The target is a cupin domain-containing protein from Gammaproteobacteria.

Target sequence: MPVVSIRSLLTGSVIFGLGTVTGLMAQLPSDSANRVELHRAELSGAEHMEMIISSAEYQPGELLRRHSHHGLEAVYIVQGAEVQAPDKAPMTLATGASLLNLRDIPHGGFIIAGDQPLKIFTVHVVDKSAPLYQFTDR

Starting minibinder: MKLTAKELAEILAEAFGLSEDEKEEVRLVLEYVVRKPKKIENFINTIKDFADLSEEDARELAEEMLEKVER

Backbone model:
Amino acid sequence: MPVVSIRSLLTGSVIFGLGTVTGLMAQLPSDSANRVELHRAELSGAEHMEMIISSAEYQPGELLRRHSHHGLEAVYIVQGAEVQAPDKAPMTLATGASLLNLRDIPHGGFIIAGDQPLKIFTVHVVDKSAPLYQFTDR
Amino acid sequence: MKLTAKELAEILAEAFGLSEDEKEEVRLVLEYVVRKPKKIENFINTIKDFADLSEEDARELAEEMLEKVER
């Protein structure tokens, strides 16, 4: 069987599996299309909560929507970038810094203002029964 | 006739019931893309997400807004 022809059909099958996972992740609320879930686990002794570990990359000009979580989010800045909120001067999120976003406290609401992508590693410890993201009420 | 990024964001916010934060974020992205037109996809994605539109409708609206915005 020709490699190109089989790769197209097998890529279709692999893309079906990857497309299903990608499609499901693309349909789930997220602060960026470039966020990748790495791990998810229930908390022993607090089974109504879960831990979600992710990596995310935000490109220049990408908006990180203002939002909150029904739990904590720890953030480690893998690669820093300049960010800018409305009517504010750009500021630097420094490589190697860490942040803690508290339950129900809004954060985000900025673009990547410089030429360097922002790369972060995040751990959410949140209620299982609620959406991970709560965007600003309308 | 040309409009400011603020005025266009206000029009979008009224049309789609956006919050004040979402209106400010639309303006922020629009102003960025005015300076960097090759980044139009960032604005299209913002419109798509905030107005809950299809890719095609969001692109059409975003392109119209960029056509009408003051530089």

All structures and binding effects described here are computed, and none is measured.

## Design 1: E22K, Y32E, F50Y

In the starting binder, E22 forms salt bridges with target R65 and R138. Y32 lies against target G61 and I111, hydrogen bonding to the G61 backbone, while F50 rests on target L63 and R65 and makes a backbone hydrogen bond to R138.

Adding E22K, Y32E and F50Y should make binding much weaker. No reliable pose emerges. A lysine facing two arginines is an obvious suspect, though the edits cannot be separated.

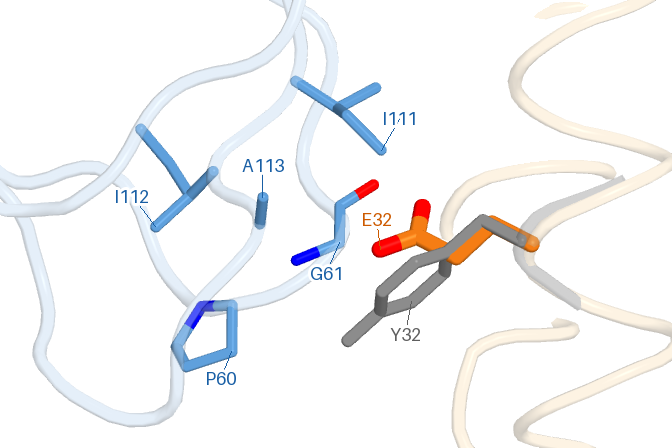
Y32E, laid onto the earlier pose near target G61 and I111, with the old side chain gray, the new one orange and target residues blue. Dashes in these pictures mark polar contacts in a single prediction; the discussion ignores those that don't recur across predictions.

## Design 2: L18M, E24K, T46F

Binder L18 grazes target R138, and T46 grazes target L63. E24 sits on target P86, close to the like charge of D87.

The variant's predicted grip is far looser than the starting binder's. M18 stays peripheral and K24 keeps P86. F46 reaches L63 as binder F50 loses it, so the added ring may crowd its neighbor.

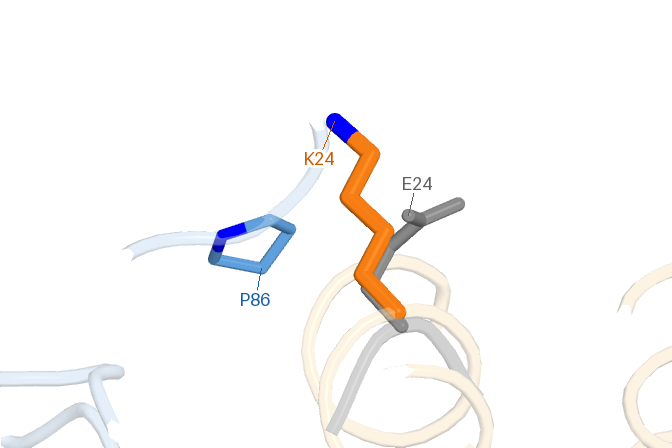
E24K beside target P86.

## Design 3: E24A, K39H, T46V

Binder E24 is again the acid on target P86, while K39 and T46 only brush target P60 and L63, respectively.

In the prediction, this variant binds more strongly than the starting binder, and it becomes the running best. A24 keeps P86 without putting a charge near D87, H39 lies on P60 and hydrogen bonds to its backbone, and V46 meets L63. Binder Y32 gains target A113 but loses its hydrogen bond, and F50 again leaves L63. Less repulsion and a compact nonpolar contact could both contribute.

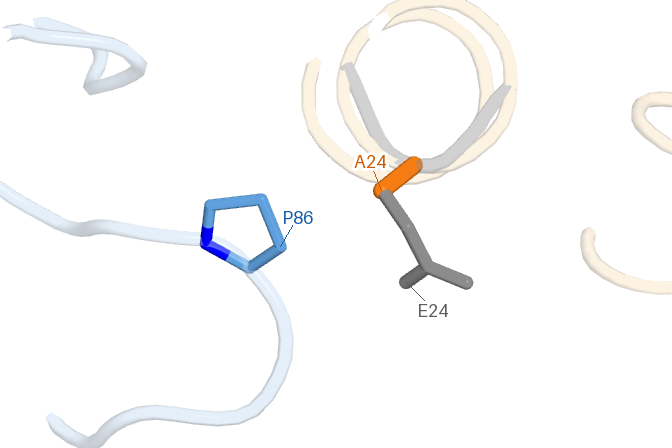
E24A beside target P86.

## Design 4: F16Y, Y32H

Binder F16 touches target L9, and Y32 covers target G61, I111 and A113.

These substitutions enhance predicted affinity and are carried forward. H32 keeps G61 and I111, whereas Y16 only skims target V4 and R138. Binder H39 gains G61 and loses its hydrogen bond to P60. The smaller ring at 32 may fit better here, but the contacts offer no clear explanation.

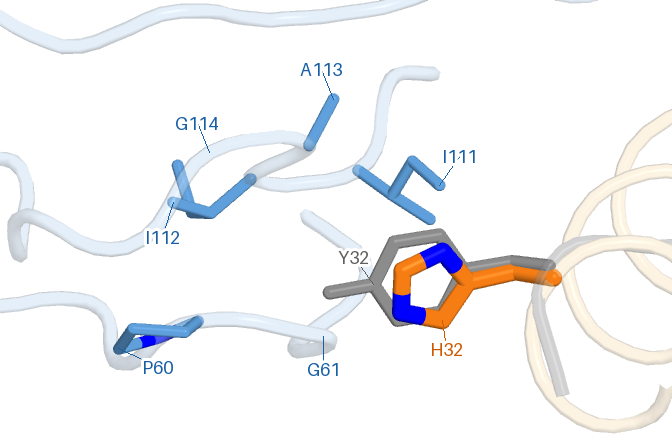
Y32H among target P60, G61, I111 and A113.

## Design 5: L3Y, D52G, D57E

Binder L3 touches target L10, D52 has no steady partner, and D57 just reaches target M1 and V3.

Carrying L3Y, D52G and D57E, the binder is expected to attach more firmly, making this the running best. Y3 meets target I6, G52 makes a backbone hydrogen bond to target T20, and E57 and binder L53 settle on target V4. Binder Y16 gains target L9 and V14, while binder R27 loses its salt bridge to target D87 and binder L61 and E64 each give up a contact. Glycine's flexibility and glutamate's reach may help seat the target's N-terminal segment.

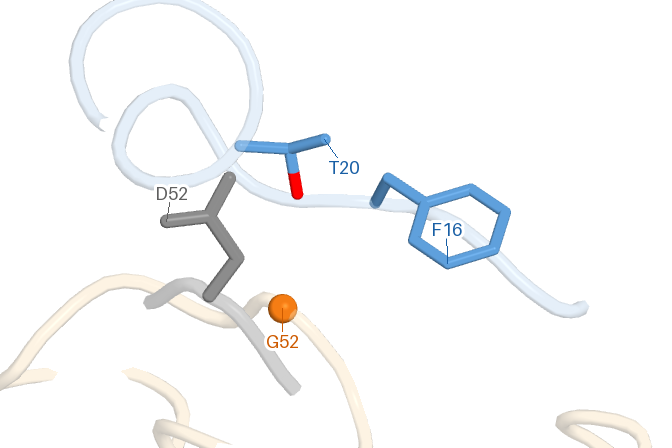
D52G near target F16 and T20.

## Design 6: S19L, E57V

Binder S19 lightly touches target T136, D137 and R138, and E57 rests on target V4.

The variant shows much poorer predicted binding. V57 keeps V4 and L19 presses against all three tail residues, but binder E22 and F50 lose their salt bridge and hydrogen bond to R138. Leucine may displace the tail from its polar partners.

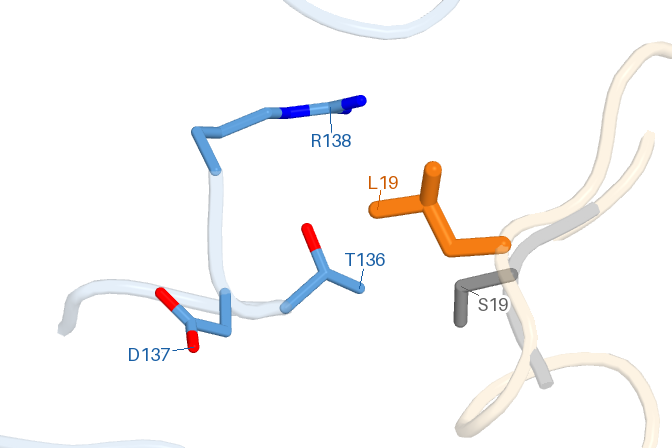
S19L beside target T136, D137 and R138.

## Design 7: E25D, L28F, H39Y

Binder E25 touches target L63 and hydrogen bonds to the R66 backbone. L28 nestles among target Q84, A85, P86, F110 and I111, and H39 covers target P60 and G61.

Adding these edits should weaken binding greatly. D25 trades the backbone bond for a salt bridge to R66, F28 loses F110, and Y39 loses G61. Binder V29 also leaves L63. The new residues probably fit this surface less closely, despite the added salt bridge.

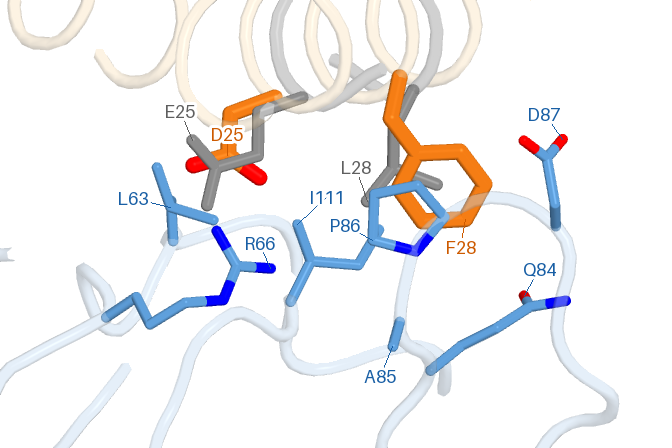
L28F and E25D near target L63, R66, P86 and I111.

## Design 8: G17L, N42V, F50I

Binder G17 is at the fringe of target R138. N42 hydrogen bonds to the target G61 backbone, and F50 lies on target R65 with its backbone bonded to R138.

The modelled grip is far looser than before, and the pose is unresolved. Valine cannot make asparagine's side-chain hydrogen bond, isoleucine offers arginine no flat ring, and replacing glycine may strain the loop. Any of these could matter.

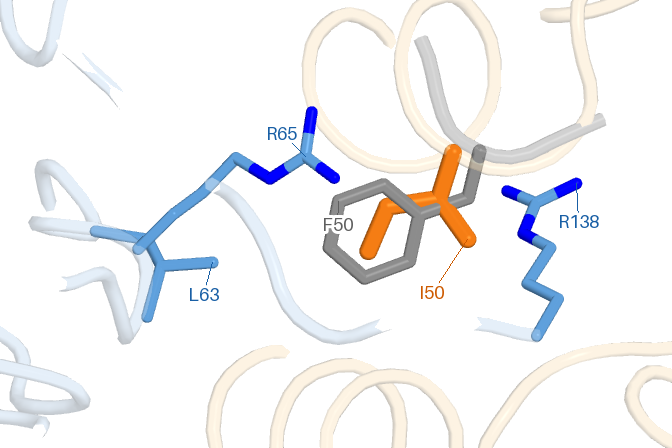
F50I, laid onto the earlier pose near target L63, R65 and R138.

## Design 9: N42Q, E57N, L61W

Binder N42 holds the target G61 backbone, E57 touches target V4, and L61 sits against target V4, S5 and L9.

This variant seems, by computation, to bind far less strongly than the running best. The pose shifts. Q42 touches G61 and E62 without the hydrogen bond, and N57 moves to target V3. W61 bonds to the V4 backbone and contacts target I6, which binder Y3 and L8 lose. Tryptophan may be rearranging this segment, and glutamine may be too long for asparagine's job.

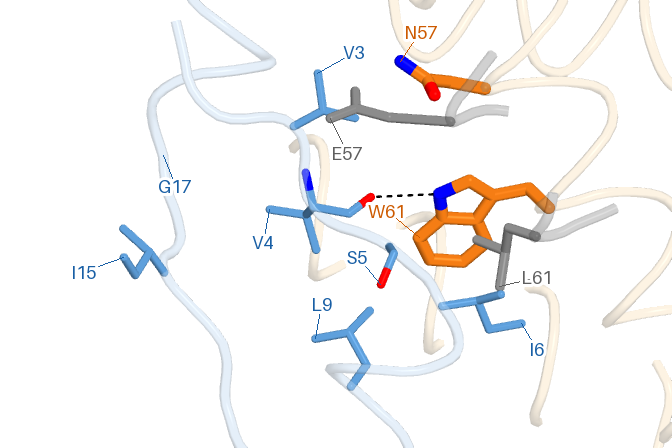
L61W and E57N near target V3, V4, I6 and L9.

## Design 10: L18A, V29I, N42L

Binder L18 skims target R138, V29 contacts target L63, and N42 bonds to the target G61 backbone.

The substitutions sharply reduce predicted affinity. A18 remains marginal, I29 hardly reaches L63, and L42 touches G61 with no hydrogen bond. Binder H39 loses G61, and F50 loses its bond to R138. Leucine is about asparagine's size, so the missing amide is a plausible part of the cost.

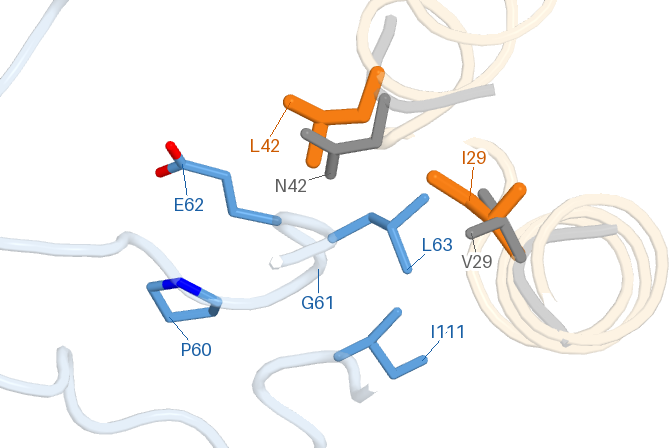
N42L and V29I near target G61, L63 and I111.

## Design 11: G17D, D21Q, E25M

Binder G17 brushes target R138, D21 touches target T136 and forms a salt bridge with R66, and E25 bonds to the R66 backbone beside target L63.

With these edits, the binder is expected to attach much less firmly. D17 finds no partner, Q21 bonds to the T136 backbone, and M25 spreads over L63, P86 and G109. Both polar links to R66 disappear, as does binder E22's salt bridge to target R65. This basic patch probably needs its acidic partners.

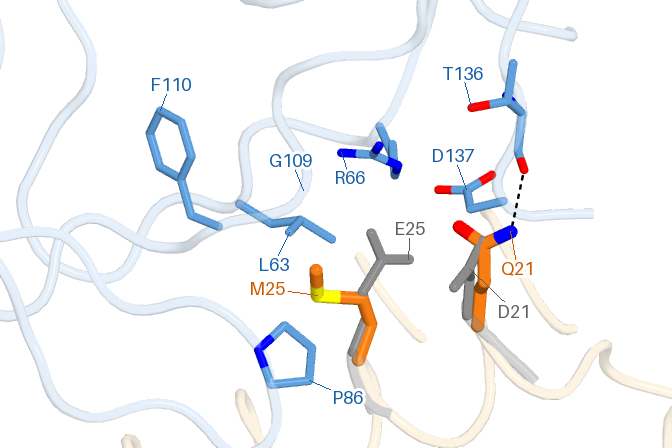
E25M and D21Q near target L63, R66, P86 and T136.

## Design 12: A24E, H32Y, H39E

Binder A24 touches target P86, H32 lies on target G61 and I111, and H39 covers target P60 and G61.

The variant shows far poorer computed binding and no dependable pose. Two edits restore starting residues, presumably returning an acid to the neighborhood of target D87, while E39 removes the ring that covered P60. The result agrees with designs 3 and 4 without isolating a cause.

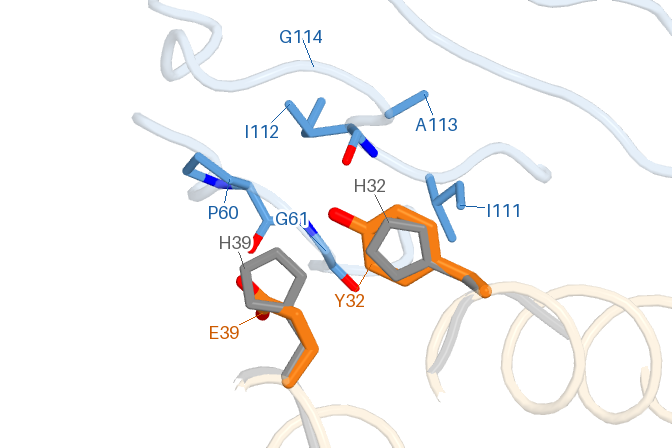
H32Y and H39E, laid onto the earlier pose near target P60, G61 and I111.

## Design 13: L28D, L61R

Binder L28 occupies the patch around target P86, F110 and I111, and L61 lies against target V4, S5 and L9.

Adding L28D and L61R should make binding far weaker. The complex cannot be placed with confidence. Both edits put a charge on a largely nonpolar surface, where shedding water is likely to be costly.

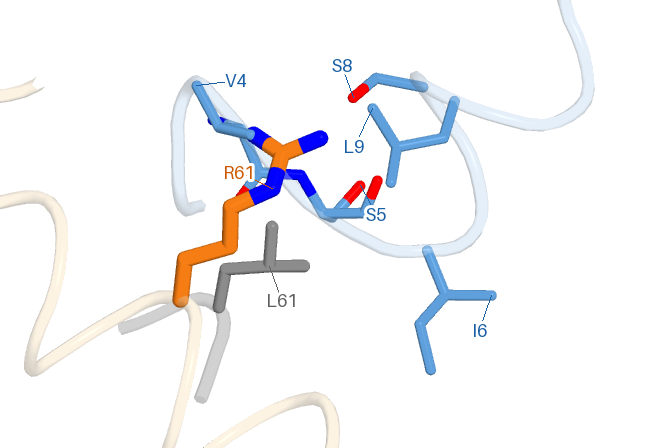
L61R, laid onto the earlier pose near target V4, S5 and L9.

## Design 14: Y3K, R27K, H39A

Binder Y3 contacts target I6, R27 grazes target D87, and H39 rests on target P60 and G61.

The predicted grip is much looser than before. The pose moves, and none of the new residues holds a steady contact. Binder L8 loses I6, and A15 and Y16 lose target L9. Removing two rings may loosen separate parts of the interface at once.

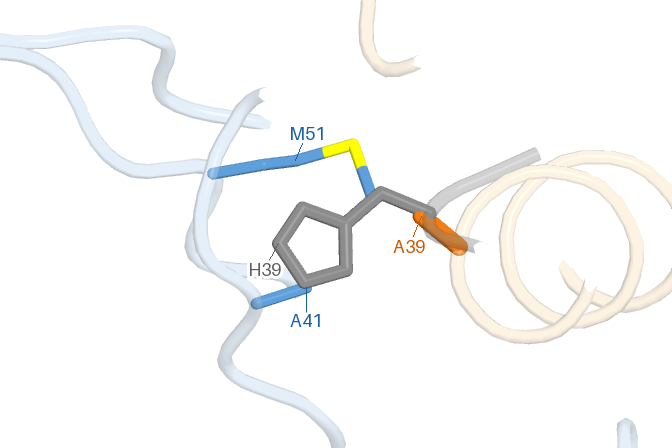
H39A, with the old binder laid onto the new pose, near target A41 and M51.

## Design 15: R27F, L28I, R35I

Binder R27 and R35 only skim target D87 and Q84, respectively, while L28 fills the patch running from target Q84 to I111.

The model suggests that this variant binds far less strongly than the running best. F27 stays marginal, I35 has no steady contact, and I28 loses A85 and F110. Binder D21 also stops packing against target R66. Isoleucine branches nearer the backbone and may not reach where leucine does.

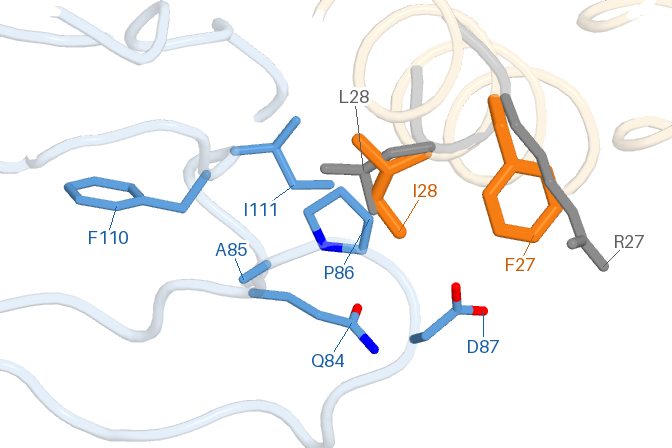
L28I and R27F near target A85, P86, D87 and F110.

## Design 16: L28M, H32M, N42H

Binder L28 and H32 share target I111, while H32 and N42 share target G61, with N42 supplying the hydrogen bond.

These substitutions greatly reduce modelled affinity and leave the pose uncertain. Flexible methionines and a bulkier polar group may fit this cluster poorly, but there are no trustworthy contacts to test that idea.

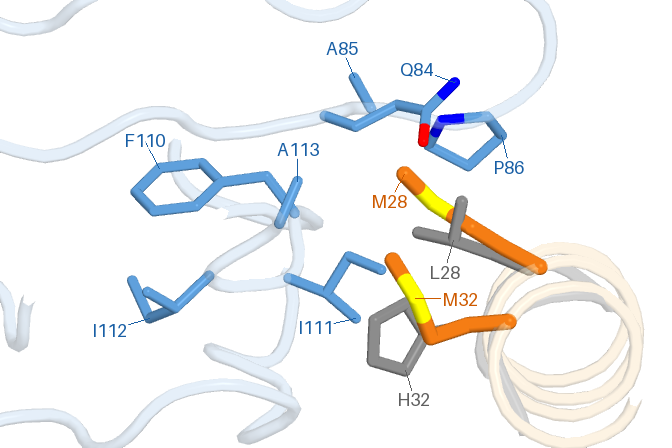
L28M and H32M, laid onto the earlier pose near target P86, F110 and I111.

## Design 17: Y16F, S19Y, V29W

Binder Y16 lies among target L9, V14 and F16. S19 borders the target's tail, and V29 touches target L63.

Carrying these edits, the binder is predicted to attach far less firmly, with no convincing pose. Phenylalanine was present at 16 in earlier bound poses, so I suspect crowding by the large rings at 19 and 29.

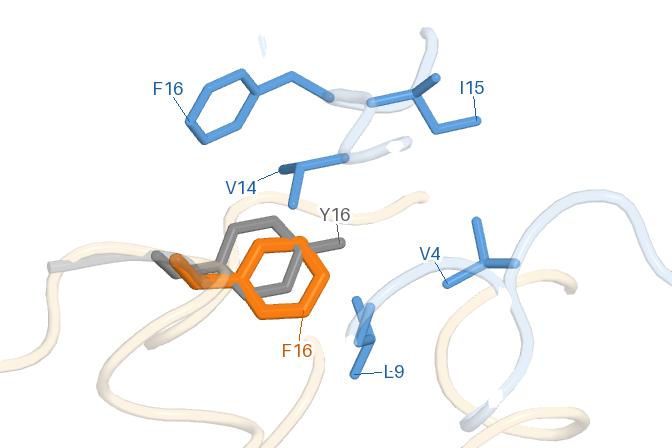
Y16F, laid onto the earlier pose near target L9, V14 and F16.

## Design 18: E25Y, E57L, L61H

Binder E25 touches target L63 and bonds to the R66 backbone. E57 and L61 both contact target V4, with L61 extending to S5 and L9.

The variant shows much poorer predicted binding. In a shifted pose, Y25 spans target L63, P86, G109 and D137 but lacks the R66 bond. L57 and H61 have no steady partners, and binder A15 and Y16 lose L9. The broader contact at 25 apparently cannot offset these losses.

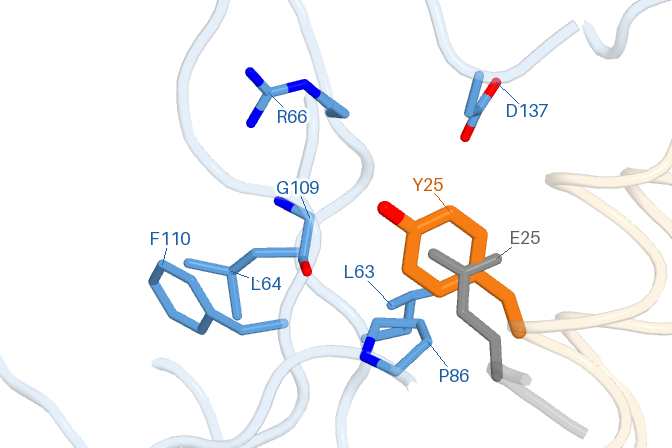
E25Y near target L63, R66, P86 and D137.

## Design 19: S19F, D49S

Binder S19 lightly touches target T136, D137 and R138, and D49 grazes target R65.

Adding S19F and D49S should weaken binding considerably. F19 lies on T136 and R138, and S49 hydrogen bonds to R65. However, binder E22 stops packing against R138, and F50 and G52 lose their backbone bonds to target R138 and T20. As in design 6, bulk at 19 may disturb the tail.

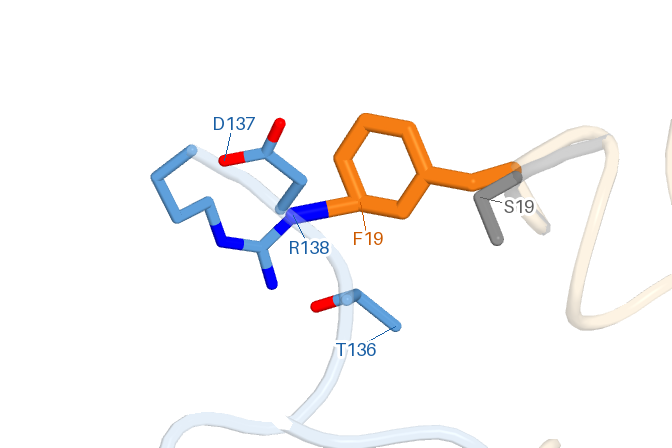
S19F beside target T136, D137 and R138.

## What the predictions favor

The overall best is design 5, predicted to bind far better than the starting binder and with a confidently modelled interface. It carries L3Y, F16Y, E24A, Y32H, K39H, T46V, D52G and D57E.

Final sequence: MKYTAKELAEILAEAYGLSEDEKAEVRLVLEHVVRKPKHIENFINVIKDFAGLSEEEARELAEEMLEKVER

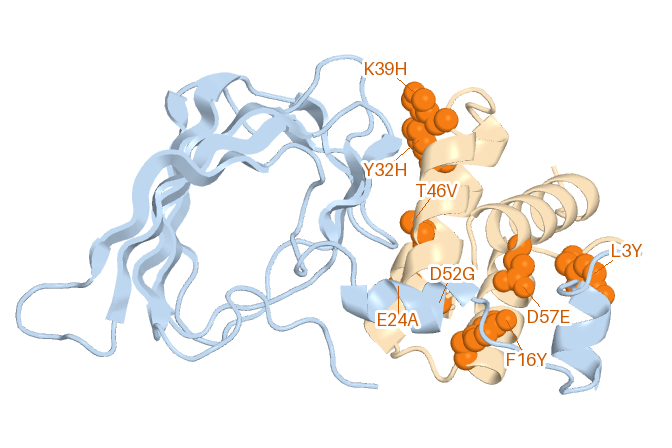
The final complex, with the target pale blue, the binder pale orange and side chains that differ from the start as orange spheres.

Because edits always came in groups, the preferences at single positions are inferences. At the center, the predictions favor leucine at binder 28 against target P86, F110 and I111, a small uncharged residue at 24, and valines at 29 and 46 on target L63. Around target P60 and G61, they favor histidines at binder 32 and 39 and asparagine at 42 for its hydrogen bond to the target backbone.

Target R65, R66 and R138 are best served by acids at binder 21, 22 and 25, with F50 lying on R65 and a small residue at 19. The target's N-terminal segment calls for mostly nonpolar cover from binder Y3, L8, I11, A15, Y16, L53 and L61, with E57 on target V4 and G52 bonding to target T20.

The predictions argue against charges at binder 24, 28 and 61, bulk at 19, 29 and 46, and trading the polar links to target G61, R66 or R138 for broader packing.